A phenylalanine, flanked by aliphatic side chains and lysines, marks the helical binding site on this Helicobacter nucleotidyltransferase family protein. The binder is an antibody Fv. None of its variants has been made or assayed, so structures and binding effects alike are predictions.

Target: MRSELYLAYQKTTKGREMTTEQNNILSYLAVLKPELEKVGVTKLGLFGSYAKGNTHHNSDIDIVYEIDFDRFKNTIGGGFKYLVFFDKLQQQIQQQFNTDVDLCDASSMPLDKKETLLQGAIYV

Starting design: VH: EVQLVQSGAEVKKPGSSVKVSCKASGGLLRLLAISWVRQAPGQGLEWMGGIDLANDTTNYAQKFQGRVTITADESTSTAYMELSSLRSEDTAVYYCARQFTLSGGFEIWGQGTLVTVSS VL: NFMLTQPHSVSESPGKTVTISCTRSSGSIGSNYVYWYQQRPGSAPTTVIYRDTTRPSGVPDRFSGSIDSSSNSASLTISGLKTEDEADYYCQSYDDSLESVVFGGGTKLTVL

Predicted complex (target, then binder):
Amino acid sequence: MRSELYLAYQKTTKGREMTTEQNNILSYLAVLKPELEKVGVTKLGLFGSYAKGNTHHNSDIDIVYEIDFDRFKNTIGGGFKYLVFFDKLQQQIQQQFNTDVDLCDASSMPLDKKETLLQGAIYV
Amino acid sequence: EVQLVQSGAEVKKPGSSVKVSCKASGGLLRLLAISWVRQAPGQGLEWMGGIDLANDTTNYAQKFQGRVTITADESTSTAYMELSSLRSEDTAVYYCARQFTLSGGFEIWGQGTLVTVSS
Amino acid sequence: NFMLTQPHSVSESPGKTVTISCTRSSGSIGSNYVYWYQQRPGSAPTTVIYRDTTRPSGVPDRFSGSIDSSSNSASLTISGLKTEDEADYYCQSYDDSLESVVFGGGTKLTVL
């Protein structure tokens, strides 16, 4: 398997150089992605200030995902188990970077809303 | 790919305890479940118990209740199984294996740890 | 609680098809998913079927799983047998009342 850093580098757009912080986050998401796919996550990415490279001291890491809920229900479970799983995922990423994390489920988000709210998102 | 790497073989005396480790090479250990399964020489697979880190739940097979302790250190992505009051019948290969839930199947297996109990 | 019963051994010639049964002693086989593991001598088990019928990535399509409600059993079918398929095979399910994993006794497959 190719290195996660190589994969993150290849996902940059327009040849714009990414910050070390962006590369570290994207590399970690790339490590998580194959595992999350097994439970139904179909997209995983970074958006918001960290994706744009204009973070402040207290900026949250904004992470977006989409999920095949039928697969998730059939592997982990539905209802309360969904909430517990993504709460724990948030905590795991927060611990990795010692920074607050927001997870956004965009599975049912209309396309026009994705284009405005997730502008500049970088998917792994 | 996620791998489960277990600690090395051990030789133990009857009445002692053994603690076997199982380290994930990154990934979702904190979000999933780990079980311990042993196999005595020439015998089948025997489930000992497991830990579900998403729910902070630990289940033990009735046979091992009171002798086995399963824990995890989420900061190091490592699960542990400690078996106390060892007998010669506890000589076996001990596997850790990852589950999505404690009620599910085993997706990834560790390489196994031989524990030999002899005087 | 229940047991999963497998034949102790099965054998068949290369190129042929073998079916390994896994019969649940009480309660419905359909109450929980059935999983199948292959274990070659000296090696850790590997998963060949999960959730009754699904093959993990990398498992050849000559491996298939099925459920038969009328006989209260699961089956692993291996077609086009190869000598490399010679291994021990285990089925596995879950007992809700004991909150415990249950393995079948295992089946030694010999390819002659």

Numbering runs sequentially along each chain, and binder residues are marked VH or VL. At the start, VH L28, L31 and F100 lie against the helices, while VH R98 and E107 pair with target E35 and K38. Each variant is built on the incumbent, the best design so far.

## Variant 1: VH 28 and 31

VH L28→I and L31→P alter CDR-H1, where the first leucine touches target L32, E35 and L36, and the second target F85, K88 and L89. If the binder undergoes both, the complex is predicted to form far less readily. No reliable pose emerges. Altered branching or proline's backbone constraint could be responsible.

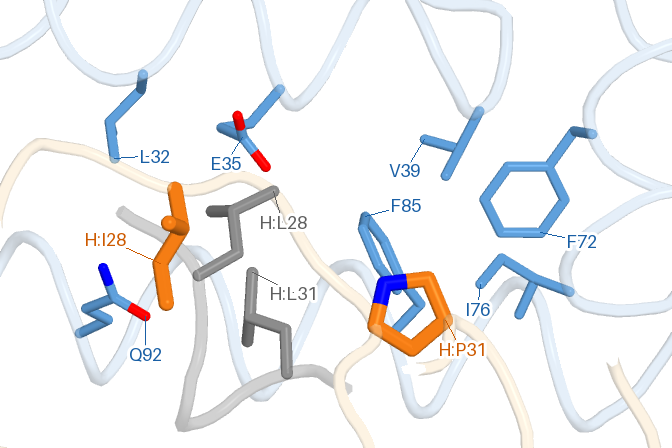
VH L28→I and L31→P overlaid on the earlier pose, with old side chains gray, new ones orange and target residues, including L32, E35 and F85, blue. Each close-up shows one of several predicted models, with close polar atoms joined by dashes; a bond that most other predictions lack is treated as absent in the text.

## Variant 2: VH 98

VH R98→K replaces a CDR-H3 arginine that forms a salt bridge with target E35, close to target K38. When you put lysine here, predicted affinity falls sharply. The binder cannot be placed with confidence. Since the charge is preserved, arginine's reach or hydrogen bonding probably matters.

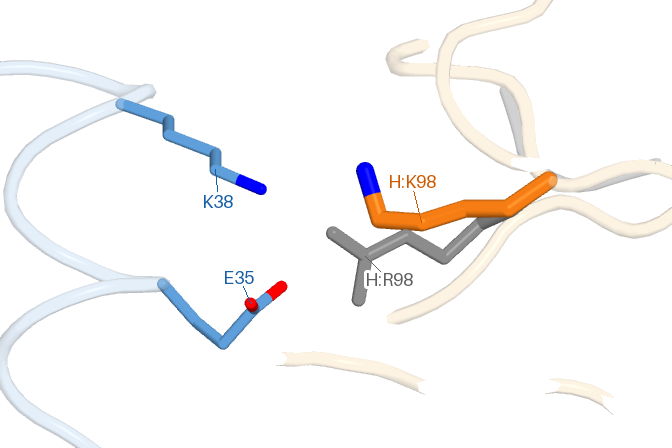
VH R98→K overlaid on the earlier pose, beside target E35 and K38.

## Variant 3: VH 29

VH L29→F changes a CDR-H1 residue with no lasting target contact. According to the prediction, it makes the binder better at holding the target, and this variant becomes the incumbent. The phenylalanine finds no steady partner either, so its contacts do not explain the gain. It may support the loop internally.

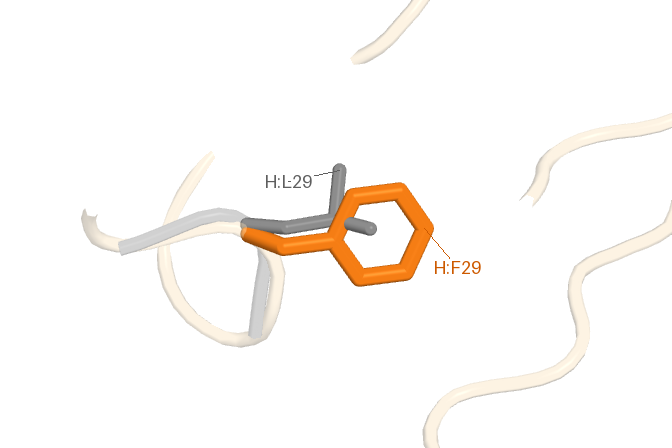
VH L29→F, with no target residue near enough to show.

## Variant 4: VH 32 and 98

VH L32→S replaces a leucine grazing target I76 and F85, and VH R98→H replaces the partner of target E35. Together they likely make a far looser binder than the incumbent, by prediction. The pose is uncertain. Short, mostly neutral histidine probably cannot sustain the salt bridge, though serine may also contribute.

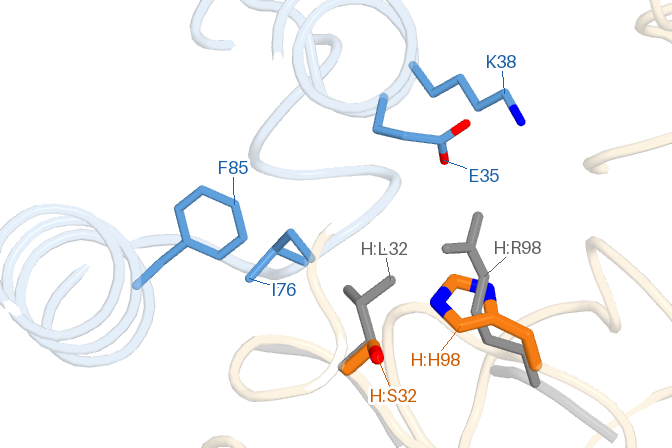
VH L32→S and R98→H with target E35, K38, I76 and F85.

## Variant 5: VH 53 and VL 33

VH L53→Y in CDR-H2 and VL Y33→S in CDR-L1 change residues that only brush target K88 and N74, respectively. According to the structural model, they leave binding about the same, and neither is kept. The new residues make no steady contact, suggesting that these side chains are peripheral.

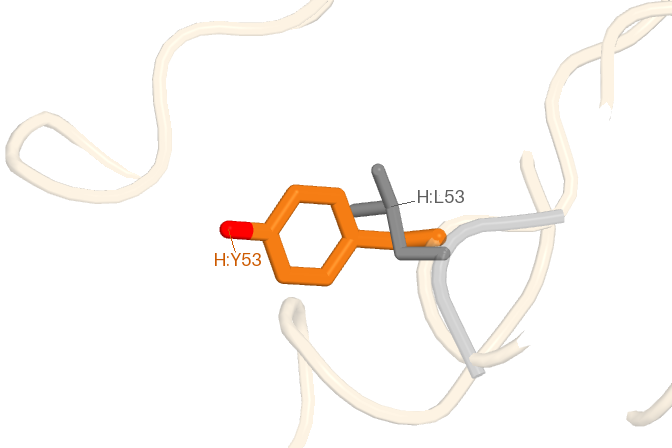
VH L53→Y, with no target residue within drawing range.

## Variant 6: VH 27 and 98

VH G27→L enlarges a CDR-H1 glycine skimming target L32, E35 and Q92, while VH R98→K again replaces the arginine paired with target E35. If the binder undergoes both, the complex is expected to form less readily. There is no dependable pose to interpret, but the lysine, harmful alone, is a plausible cause.

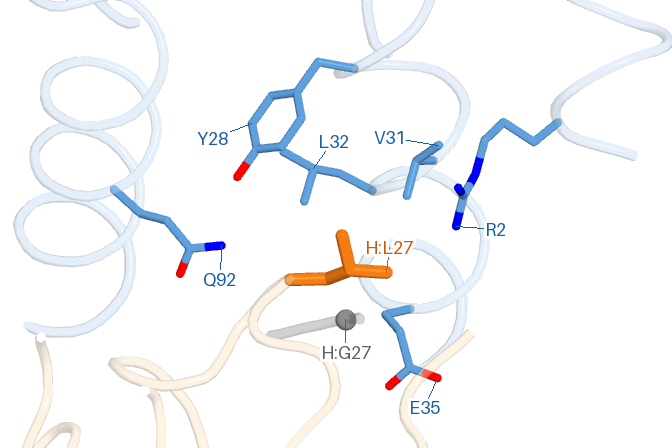
VH G27→L with target Y28, V31, L32, E35 and Q92.

## Variant 7: VH 30 and 54

VH R30→G removes a side chain hydrogen bonded to target Q95, and VH A54→L enlarges one just reaching target V84 and K88. When you put both into the binder, predicted affinity rises greatly, giving a new incumbent.

VH L54 rests against target V84, F85 and K88. That lysine also gains hydrogen bonds from the VH G30 and L53 backbones and a salt bridge with VH E74. Leucine probably fills a hydrophobic gap while glycine lets the loop approach, but their shares cannot be separated.

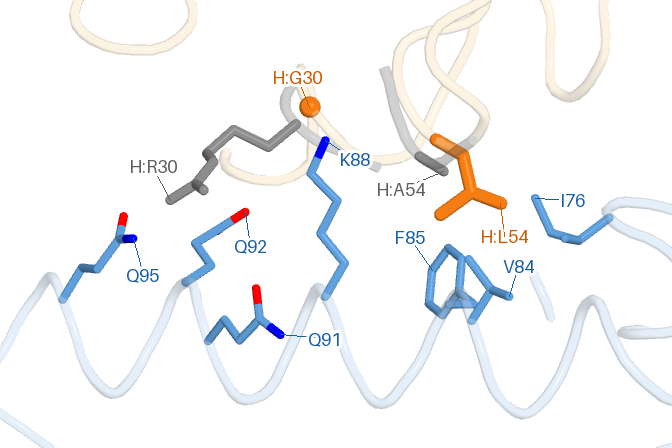
VH R30→G and A54→L with target V84, F85, K88 and Q95.

## Variant 8: VH 28

VH L28→V shortens the leucine lying against target E35 and L36. According to the prediction, the binder becomes worse at holding the target. Valine still meets target E35 but loses L36, suggesting that it is too short for this hydrophobic contact.

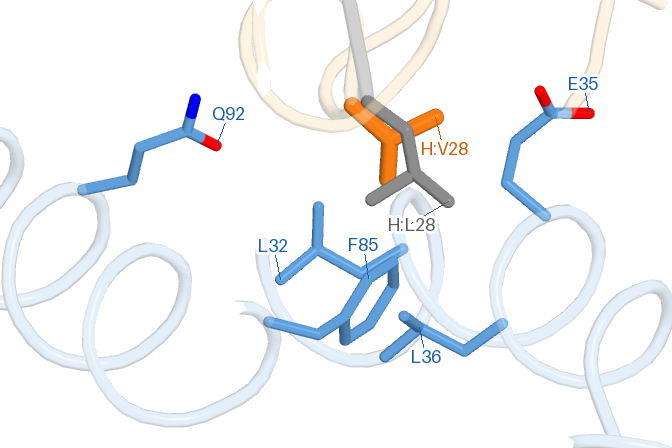
VH L28→V with target L32, E35 and L36.

## Variant 9: VH 53 and 100

VH L53→A trims a residue whose backbone bonds to target K88. VH F100→H replaces the CDR-H3 ring covering target K38, V39, T75 and I76. The pair is expected to make a far looser binder than the incumbent. The backbone bond survives, whereas histidine retains only target V39, so the smaller, more polar ring is the likelier cause.

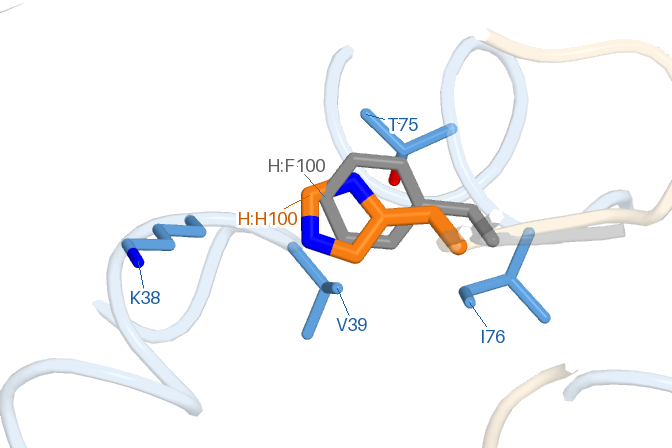
VH F100→H with target K38, V39, T75 and I76.

## Variant 10: VH 27 and 55

VH G27→A adds a methyl where the backbone bonds to target Q92, and VH N55→M replaces a CDR-H2 residue grazing target V84. According to the structural model, they increase binding, and both pass into the incumbent.

Alanine keeps the backbone bond, methionine spreads over target F80, K81 and V84, and VH T101 trades contact with target I76 for a hydrogen bond to K81. The added nonpolar contact may explain the gain, though neither mutation is tested alone.

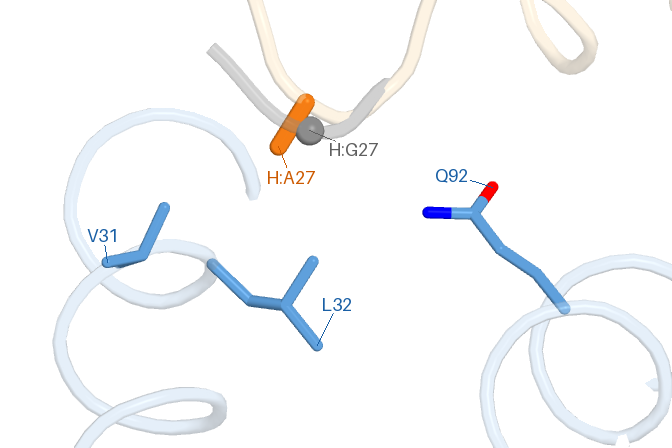
VH G27→A with target V31, L32 and Q92.

## Variant 11: VH 28 and VL 51

VH L28→R puts a charge where leucine meets target E35 and L36, and VL R51→L replaces the CDR-L2 contact with target N74. If the binder undergoes both, the complex is predicted to form much less readily. The new arginine shifts to target V31 and L32, VH L31 loses target F85 and K88, and VL L51 scarcely reaches target N74. Arginine may be displacing CDR-H1, although the VL mutation could share the blame.

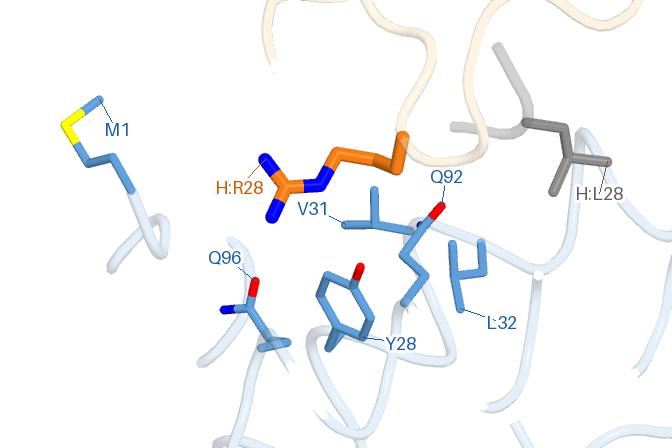
VH L28→R near target V31, L32 and Q92, with the old binder overlaid on the new pose.

## Variant 12: VH 28 and 31

VH L28→W and L31→W enlarge the leucines on target E35 and L36 and on target F85, K88 and L89. When you put both in, predicted affinity falls steeply. VH W28 merely brushes target Q92, and VH W31 keeps only target F85. The indoles apparently fit poorly where the leucines sit.

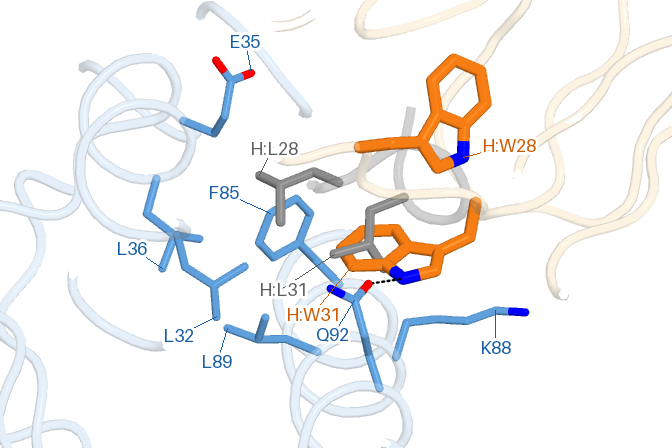
VH L28→W and L31→W with target L36, F85, L89 and Q92.

## Variant 13: VH 27 and 56

VH A27→N alters the residue whose backbone bonds to target Q92, and VH D56→W replaces an aspartate paired with target K88. According to the prediction, they make the binder worse at holding the target. Asparagine adds contacts with target L32 and E35, but tryptophan has no steady partner. The lost salt bridge may outweigh those additions.

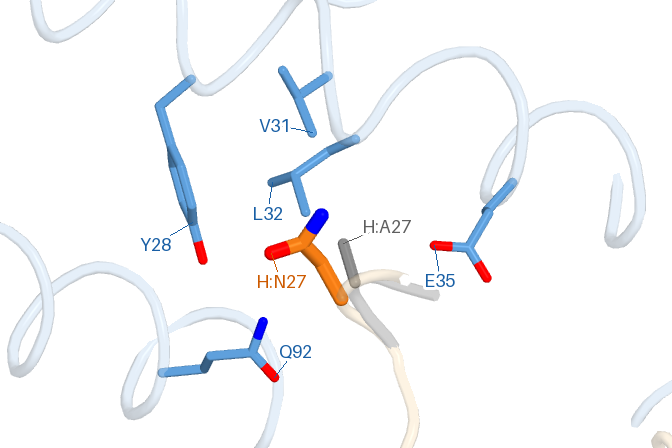
VH A27→N with target L32, E35 and Q92.

## Variant 14: VH 30 and 100

VH G30→S changes a glycine now only grazing target K88, and VH F100→V removes the ring on target K38, V39, T75 and I76. The predicted result is a far looser binder than the incumbent. Serine's contact stays marginal, while valine loses target K38 and V39. As with histidine, incomplete coverage of this patch is the likely problem.

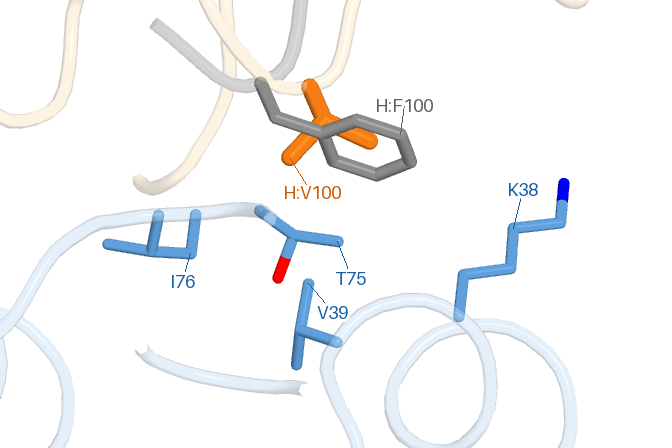
VH F100→V with target K38, V39, T75 and I76.

## Variant 15: VH 55

VH M55→E replaces the methionine on target F80, K81 and V84. According to the structural model, binding is essentially unaffected, and the incumbent stays. Glutamate forms a salt bridge with target K81, which plausibly offsets the lost packing.

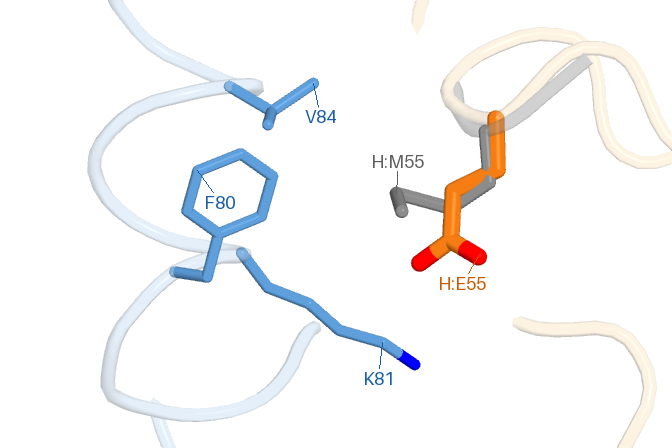
VH M55→E with target F80, K81 and V84.

## Variant 16: VH 31

VH L31→I moves the branch point of the side chain on target F85, K88 and L89. If the binder undergoes this mutation, the complex is predicted to form far less readily. Isoleucine touches the same residues, so local contacts do not explain the drop. Contacts with target N74, K81 and V84 disappear elsewhere, hinting that the binder sits differently.

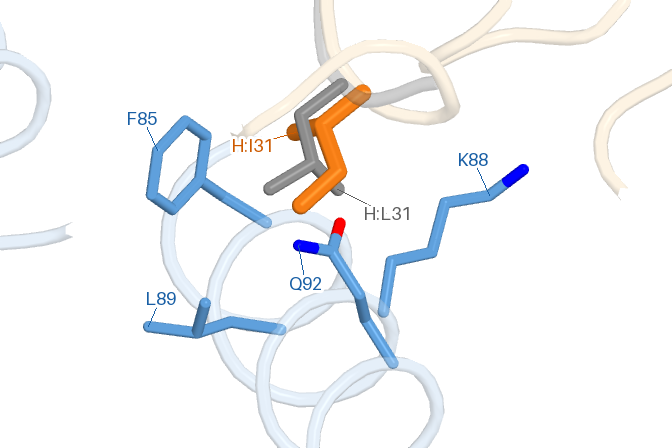
VH L31→I with target F85, K88, L89 and Q92.

## What the target wants

The best design is variant 10, carrying VH G27→A, L29→F, R30→G, A54→L and N55→M. It is predicted to bind far better than the start.

Final design: VH: EVQLVQSGAEVKKPGSSVKVSCKASGALFGLLAISWVRQAPGQGLEWMGGIDLLMDTTNYAQKFQGRVTITADESTSTAYMELSSLRSEDTAVYYCARQFTLSGGFEIWGQGTLVTVSS VL: NFMLTQPHSVSESPGKTVTISCTRSSGSIGSNYVYWYQQRPGSAPTTVIYRDTTRPSGVPDRFSGSIDSSSNSASLTISGLKTEDEADYYCQSYDDSLESVVFGGGTKLTVL

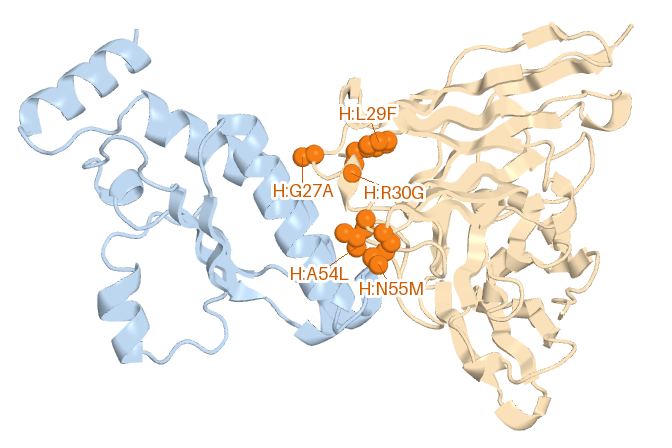
The final complex, with the target pale blue, the binder pale orange and side chains that differ from the start as orange spheres.

The predictions favor closely fitted hydrophobic side chains: leucine at VH 28 against target L36, leucine at VH 31 against target F85 and L89, and phenylalanine at VH 100 between target V39 and I76. They also favor phenylalanine at VH 29, small residues at VH 27 and 30, and leucine at VH 54, though the last three are supported only by paired mutations.

Around this core, the preferred design pairs VH R98 with target E35, VH E107 with target K38, and VH D56 with target K88. VH 55 accepts either methionine for packing or glutamate for a salt bridge, and VL contributes little contact beyond R51 on target N74. The predictions argue against β-branched, bulky or charged replacements at VH 28, isoleucine at VH 31, smaller side chains at VH 100, and even the conservative lysine at VH 98.